# Fitting a minibinder to a SprT-like domain

How do you grip a protein surface where charged and greasy side chains sit side by side? The site on this SprT-like domain-containing protein from Bacillales mixes arginines and aspartates with valines and aromatic rings, spread over strands and loops. A binder has to cover the nonpolar parts while giving the charges it approaches either a partner or access to water.

Target sequence: MTNGNLTLDELYAAANEMCRKHWGVDYTGTIRLTNAKWKVRDAAFVATVDSDRLREIRMSRVVNAKLTRDEVLANLLHELVHWRLCTLGLPFDDGSPEFVRECLRVGAPFSGTRKAQIAAKLYGGVAK

Starting minibinder, 81 residues: MSRKVVTGSFVRDGETATFRLTEMSEEPPIYAMEVKLASGTTIYGVVEEDEDDELVATTKDDDFPLSQAEAEILVAAVRAQ

In silico complex, binder last:
């Protein structure tokens, strides 16, 4: 695959593999692909505050087609950190120390400029 | 800081439904949507932009659709922010 336009099945497989690798759990949320033309954001985590009824990673096919596979998988890991902390009842916003520390621990990006380098580190455990 | 939360209501079949929209992303706008019907059923979904940059309300489950008028009320509440 020459770009990051992974199928939904591929994204779920990667999410479960990353969750098993880093936390010993399956991914229990959802993933949705939209055709929206996001200009700033590469992915998003959406959650209900007072319930667990919505825990969802959203990505754009339009954005992903402009990224490498490794960049998309790095973005996926970033959103999985949000999901993990959220499901544990911990602060999970991008600016929280818990989020920053967990991203550092698992090798997830905080910014877009390092995505490819972090994705190679991320998949080293799976490919090795 | 704290997440932006928008609340409101609409009428369905003569009864009041209430909604809560929680901002998950400012750019692009993405809101987690909770609609509580008089029956006690809660509809979950999102308000976000479609491929034409138009705000739309979509439900998590297809079994609990919003009417076009109801969706427009939710979209208008996001747009007013």
């Amino acid at each position: 695959m020459t770009n990051g336009n992974l199928t939904l099945d591929e994204l779920y497989a990667a999410a479960n593999e990353m969750c098993r690798k880093h936390w010993g759990v399956d991914y229990t949320g959802t993933i949705r692909l939209t055709n929206a033309k996001w200009k700033v954001r590469d992915a998003a985590f959406v959650a209900t505050v007072d319930s667990d009824r919505l825990r969802e990673i959203r990505m754009s096919r339009v954005v992903n087609a402009k990224l490498t596979r490794d960049e998309v998988l790095a973005n996926l890991l970033h959103e999985l950190v949000h999901w993990r902390l959220c499901t544990l009842g911990l602060p999970f916003d991008d600016g929280s120390p818990e989020f920053v520390r967990e991203c550092l621990r698992v090798g997830a990006p905080f910014s877009g400029t390092r995505k490819a380098q972090i994705a190679a580190k991320l998949y080293g455990g799976v490919a090795k | 800081m704290s997440r932006k939360v928008v609340t409101g209501s609409f009428v369905r079949d003569g009864e009041t439904a209430t909604f809560r929209l929680t901002e998950m992303s400012e750019e692009p706008p993405i809101y987690a949507m909770e609609v509580k019907l008089a029956s006690g059923t809660t509809i979950y979904g999102v308000v976000e932009e479609d491929e034409d940059d138009e705000l739309v309300a979509t439900t998590k489950d297809d079994d609990f659709p919003l009417s076009q008028a109801e969706a427009e009320i939710l979209v208008a509440a996001v747009r007013a922010q």

All structures here are computer predictions, and the outcomes come from evaluating their interfaces, not from experiments. Each candidate is built on and compared with the working design, meaning the best one so far.

## Candidate 1: Y44P

Binder Y44, in strand 4, lies against target T48 and R53. Incorporating Y44P is predicted to reduce affinity sharply. No reliable binding pose emerges. Proline removes both the aromatic ring and a backbone NH, which this sequence apparently cannot absorb.

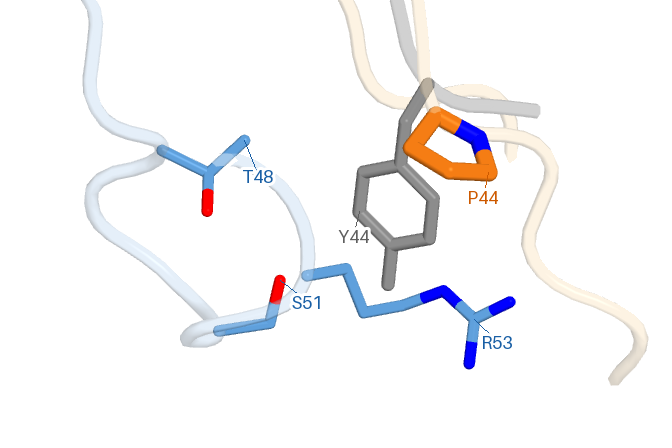
Y44P near target T48, S51 and R53, with the old side chain gray, the new one orange and target residues blue. Throughout, dashed lines are the polar contacts of just the one model drawn; the text goes by what most predictions agree on, which may be fewer bonds.

## Candidate 2: E48Y

Binder E48, also in strand 4, forms a salt bridge with target R58. E48Y on the target: probable impairment, and a severe one. The model cannot settle on a complex. Tyrosine is bulky and neutral, so it presumably leaves R58 without its countercharge.

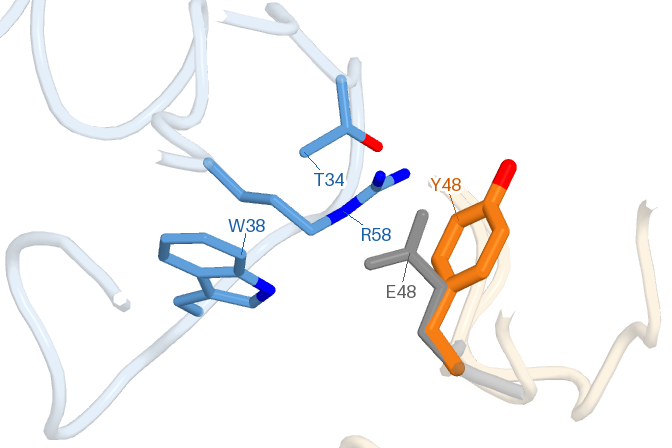
E48Y laid onto the earlier pose, with target T34, W38 and R58.

## Candidate 3: Y31H, T42E, Y44P

Binder Y31 in strand 3 and T42 in strand 4 have no lasting target contacts, while Y44 touches target T48 and R53. Introduced into this binder, the three edits are a predicted improvement for binding, and all carry forward.

H31 stays out of contact. E42 lies along target R53 and forms a salt bridge with it, P44 also touches R53, and binder K60 gains contact with target L54. The proline that failed alone is acceptable in this company. Better engagement of R53 may explain that, but neither accompanying edit is isolated.

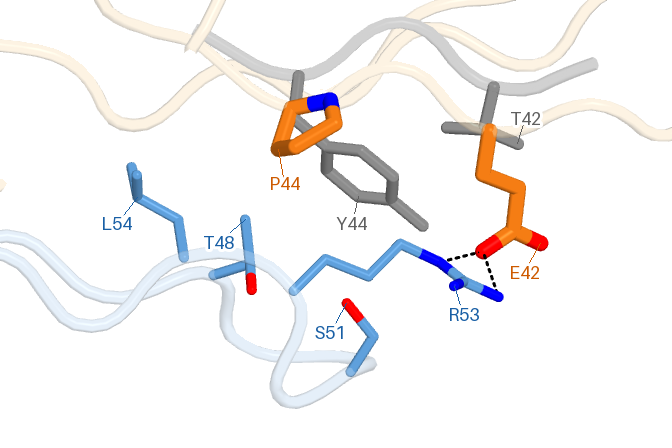
Y44P and T42E with target T48, S51, R53 and L54.

## Candidate 4: A32Y, V46M, K60Q

Binder A32 grazes target V46, A47 and T48, and binder V46 rests on target R58. Binder K60, in a loop, has a backbone hydrogen bond with target R32, bonds to the R53 backbone and touches L54. Predicted affinity after A32Y, V46M and K60Q stands below that of the working design.

Y32 reaches target T48 and L54, M46 moves onto L54, and Q60 only brushes R32. Binder R3 trades its salt bridge with target D93 for a hydrogen bond to the A47 backbone, and binder S25 loses its bond to R41. The added packing seems not to repay the lost polar contacts.

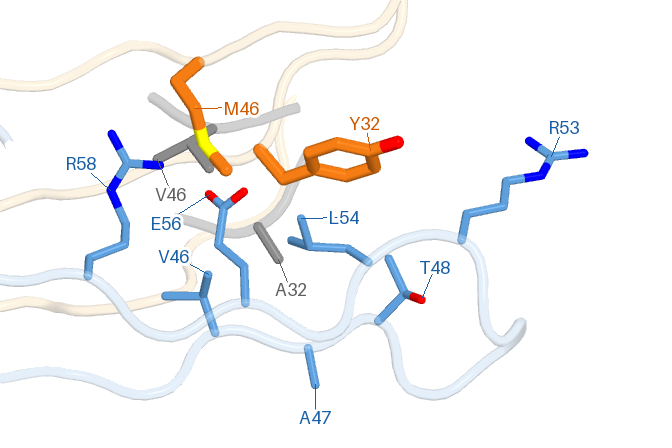
V46M and A32Y with target V46, T48, L54 and R58.

## Candidate 5: M24F, S25N, K60W

In strand 2, binder M24 covers target V46 and A47, and binder S25 hydrogen-bonds to target R41. K60 holds target R32, R53 and L54. This combination is likely a major setback. The prediction gives no dependable pose. Three contact residues grow at once, so crowding is plausible, but no single edit can be blamed.

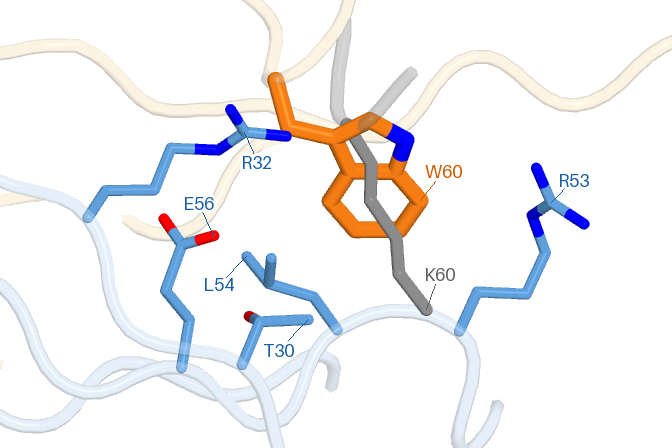
K60W with target R32, R53, L54 and E56.

## Candidate 6: S25D

Binder S25 touches and hydrogen-bonds to target R41. In the S25D variant, predicted recognition of the target is poorer than in the working design.

D25 does form a salt bridge with R41, and binder P28 gains a backbone hydrogen bond there. However, binder E27 leaves target V40, and binder I30 shifts from target W38 to V46. The new charge pair may come at the expense of the neighboring nonpolar fit.

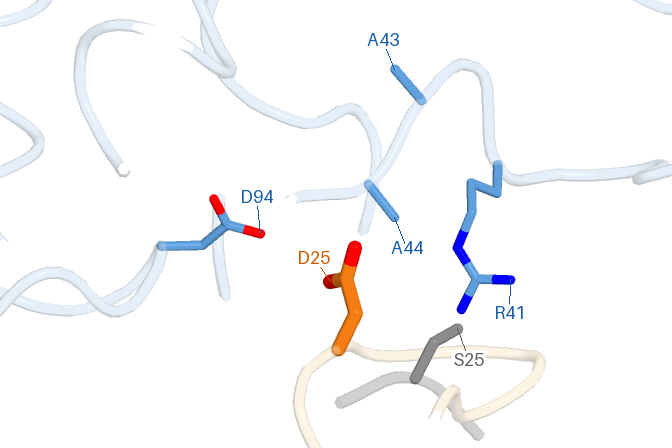
S25D with target R41, A43, A44 and D94.

## Candidate 7: S25D, E42I, P44Y

Binder S25 bonds to target R41, while E42 and P44 both contact target R53, E42 through a salt bridge. Incorporating S25D, E42I and P44Y is expected to reduce affinity greatly.

Y44 regains target T48 alongside R53, but I42 makes no lasting contact and D25 lands against target D93, acid against acid. Binder E27 loses target V40, and binder P28 and I30 both lose W38. Repulsion and lost packing probably share the cost.

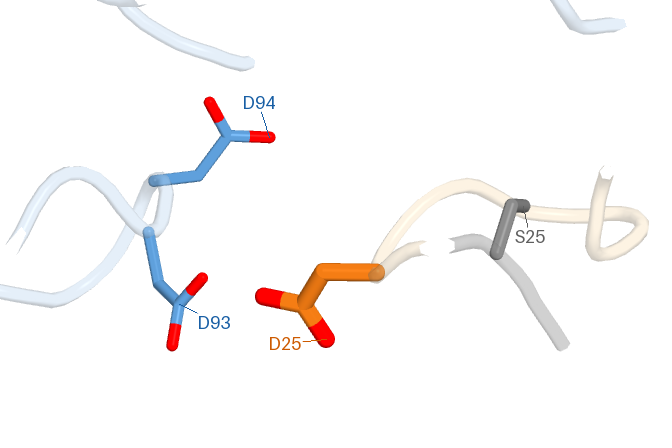
S25D with target D93 and D94, the old binder laid onto the new pose.

## Candidate 8: E48K

Binder E48 supplies the negative partner for target R58. E48K on the target: probable impairment, by a wide margin. No convincing complex is predicted. Lysine would put a positive charge beside the arginine, and together with E48Y this suggests that the position needs an acid.

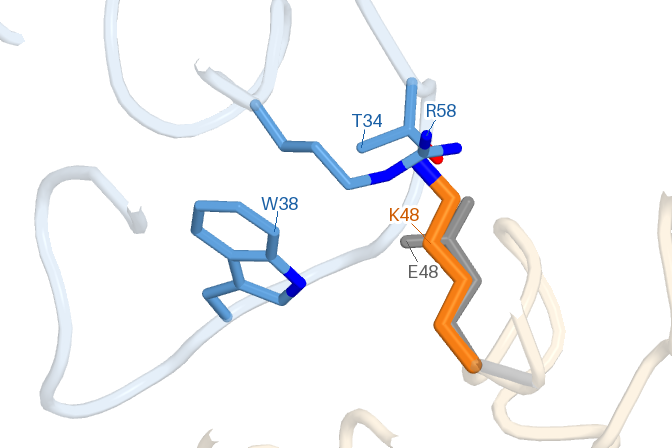
E48K laid onto the earlier pose, with target T34, W38 and R58.

## Candidate 9: R20Q, E48L, K60E

Binder R20 pairs with target D50, E48 pairs with target R58, and K60 contacts target R32, R53 and L54. Introduced into this binder, these edits are a large predicted setback for binding. The binding pose is left unresolved. Two salt bridges are removed and a charge is reversed, so the result fits a need for acid at 48 without testing it separately.

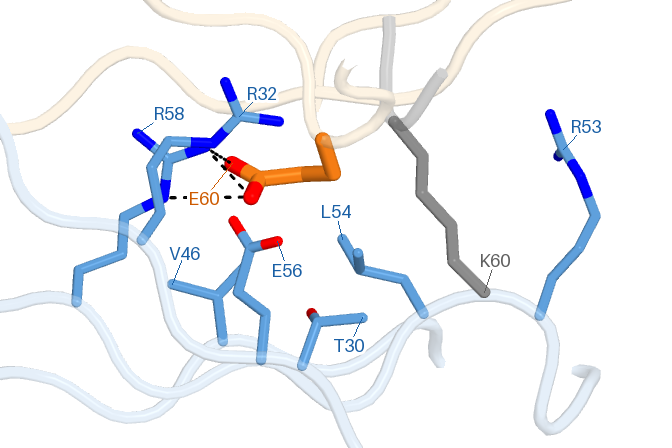
K60E with target R32, R53, L54 and E56.

## Candidate 10: P28F, P44Y, K60S

Binder P28, in a loop, sits against target W38 and R41. P44 touches target R53, and K60 spans R32, R53 and L54. Computed affinity after P28F, P44Y and K60S stands below that of the working design.

Y44 touches target T48 and hydrogen-bonds to R53. S60 keeps the backbone bond with R32 and adds a bond to target E56, but gives up R53 and L54. F28 retains only R41, and binder I30 also loses W38. These losses apparently outweigh the new hydrogen bonds.

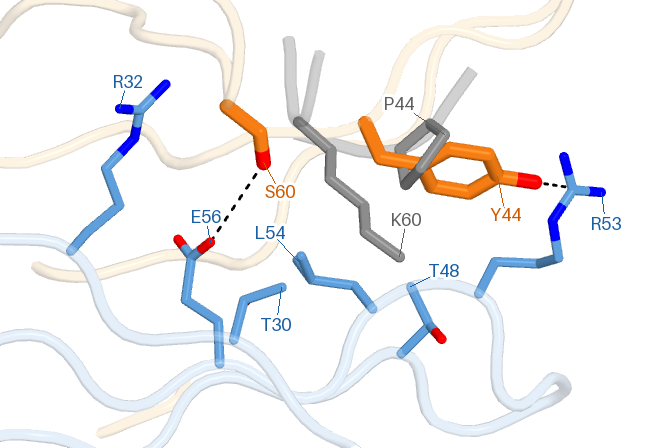
K60S and P44Y with target R32, T48, R53, L54 and E56.

## Candidate 11: R3L

Binder R3, in the N-terminal loop, forms a salt bridge with target D93. R3L is likely a setback. Leucine only skims target V49, and nothing else changes at the interface. The simplest reading is that a glancing nonpolar contact cannot replace this charge pair.

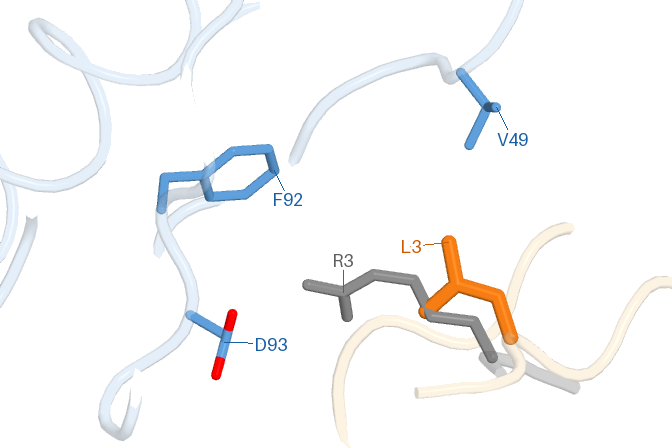
R3L with target V49, F92 and D93.

## Candidate 12: E42Y

Binder E42 lies along target R53 and forms a salt bridge with it. In the E42Y variant, predicted recognition of the target is improved over the working design, so Y42 carries forward.

Tyrosine keeps the packing on R53 without the salt bridge, while binder S25 retains just its hydrogen bond to R41. An aromatic ring can lie against arginine's flat guanidinium group and costs less to desolvate than a carboxylate, which may explain the gain.

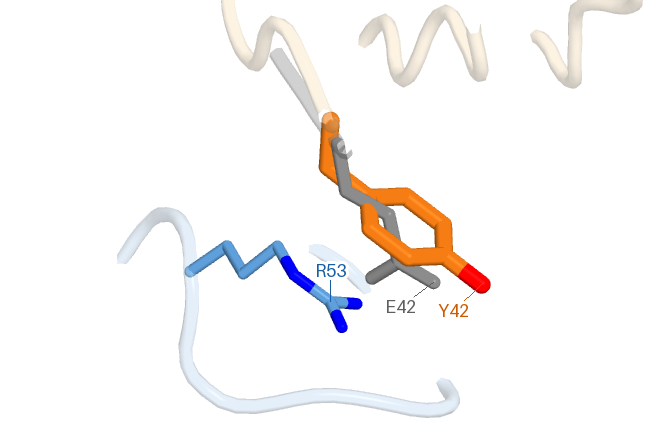
E42Y with target R53.

## Candidate 13: S2E, S25D, I73T

Binder S2 and the helix residue I73 have no regular target contacts, and S25 bonds to target R41. Incorporating S2E, S25D and I73T is predicted to reduce affinity.

E2 and T73 remain out of contact, while D25 sits against target D93. Binder E26 takes over R41 with a salt bridge but approaches target E79, and the contacts with target V40 from E27 and W38 from P28 disappear. Like charges and a displaced loop are the probable costs.

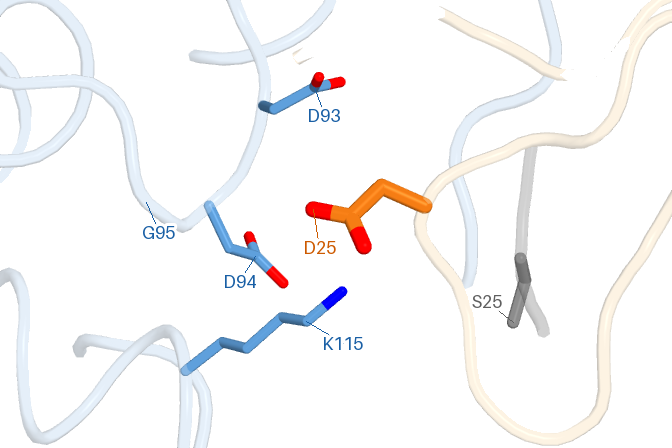
S25D with target D93, D94 and K115, the old binder laid onto the new pose.

## Candidate 14: S25D

Binder S25 hydrogen-bonds to target R41, now in a design carrying Y42. S25D on the target: probable impairment, this time a large one.

D25 pairs with target K115 but lies close to both D93 and D94. Binder E26 again moves to R41, and the same V40 and W38 contacts go. Every D25 variant loses packing on those two target residues, whichever partner the aspartate finds, so a disturbed loop looks like the common cause. The contacts do not clearly explain why the loss exceeds that of candidate 13.

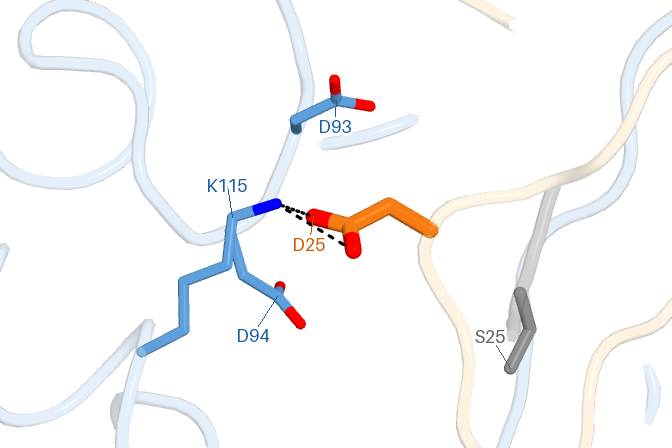
S25D with target D93, D94 and K115, the old binder laid onto the new pose.

## Candidate 15: K60S

Binder K60 hydrogen-bonds with target R32 and the R53 backbone, and leans on L54. Introduced into this binder, K60S is a predicted setback for binding. Serine makes only fleeting contact with target R32, L54 and E56. Lysine probably suits the spot because its long chain can cover the leucine while its amine reaches a backbone carbonyl.

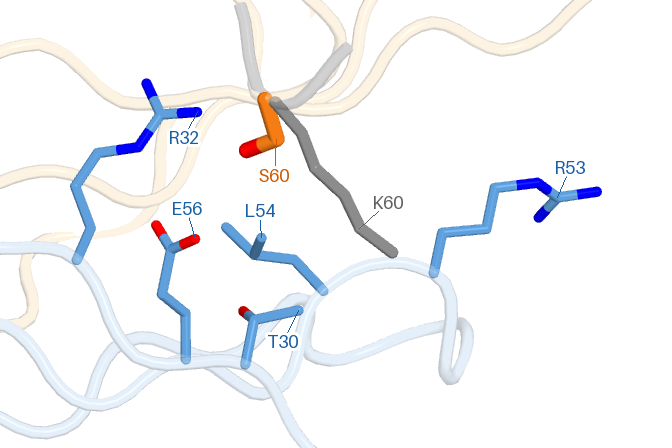
K60S with target R32, R53, L54 and E56.

## Candidate 16: P28Y

Binder P28 nestles against target W38 and R41. Modelled affinity after P28Y stands below that of the working design.

Y28 touches target V40 and R41 but not W38, and binder E27 moves from V40 to target T113. A new salt bridge between binder E26 and target K115 does not rescue it. Both aromatic replacements at 28 lose W38, suggesting that the compact, rigid proline fits that tryptophan better.

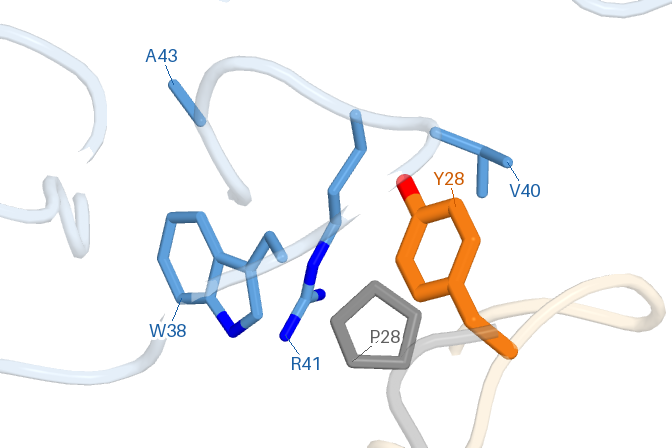
P28Y with target W38, V40 and R41.

## Candidate 17: E27D, Y42T, D62E

Binder E27 touches target V40, Y42 rests on target R53, and D62 has no persistent contact. Together, E27D, Y42T and D62E are likely a major setback.

D27 keeps V40, E62 stays clear, and T42 hydrogen-bonds to R53 instead of packing on it. Binder E34 loses its salt bridge with R53 and nears target D50, while binder E51 and K60 lose backbone bonds with target K37 and R32. As in candidate 1, T42 paired with P44 fares badly, though the other edits may contribute here.

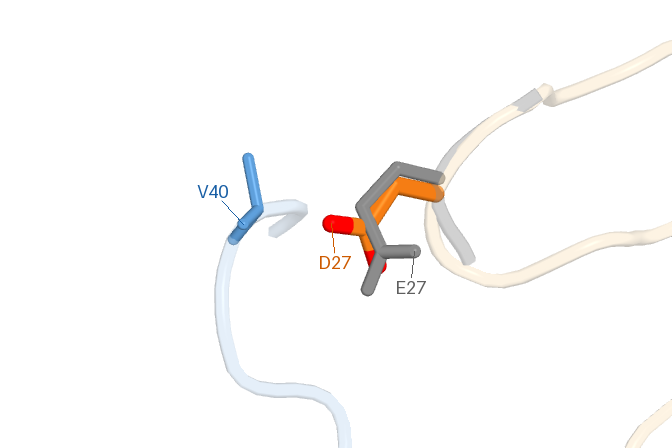
E27D with target V40.

## Candidate 18: E48D

Binder E48 forms the salt bridge with target R58. In the E48D variant, predicted recognition of the target is improved over the working design, and D48 is kept. The salt bridge remains, so the contacts alone do not explain the gain. Aspartate is one methylene shorter and may lose less freedom in holding the same pair.

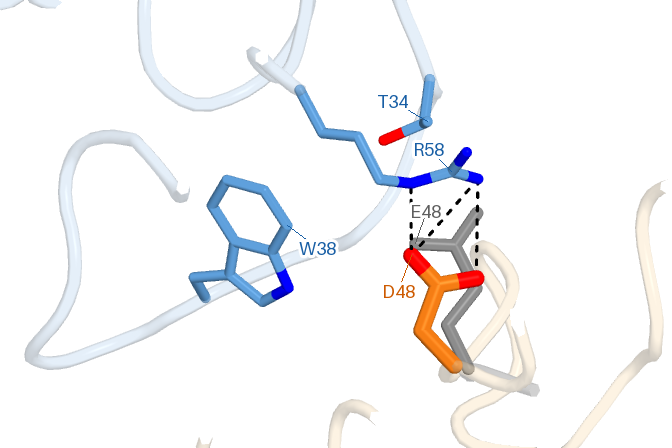
E48D with target T34, W38 and R58.

## What this target wants from a binder

The best design carries Y31H, T42Y, Y44P and E48D relative to the start. It is predicted to bind far better, with a confidently modelled interface.

Final sequence: MSRKVVTGSFVRDGETATFRLTEMSEEPPIHAMEVKLASGTYIPGVVDEDEDDELVATTKDDDFPLSQAEAEILVAAVRAQ

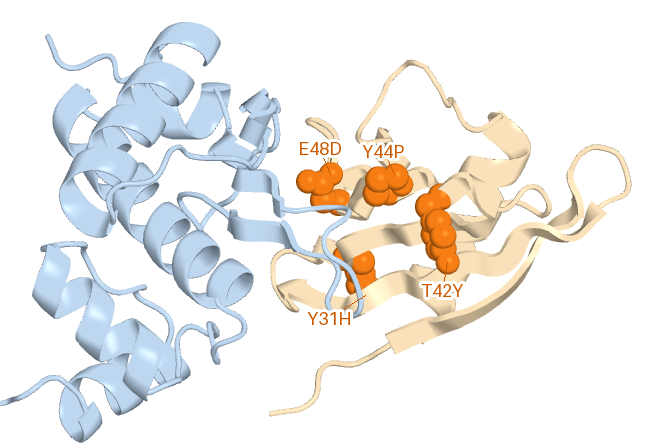
The final complex, with the target pale blue, the binder pale orange and side chains that differ from the start as orange spheres.

The predictions favor an acid at binder position 48 facing target R58, with aspartate ahead of glutamate. At target R53 they favor tyrosine at binder 42, accompanied by P44 and a salt bridge from E34. Proline at 44 depends on its context and fares badly alongside threonine at 42.

They also favor keeping binder R3 for target D93, and the long K60 for target R32, R53 and L54. A small, neutral serine at binder 25 suits target R41, and proline at 28 suits W38. Binder M24 covers target V46 and A47, although it is never tested alone.

The changes to avoid, on these predictions, are removing the acid at 48, placing aspartate at 25, putting an aromatic ring at 28, and trading R3 for leucine or K60 for serine. An extra salt bridge is not automatically a gain in these models, especially when the surrounding packing is lost with it.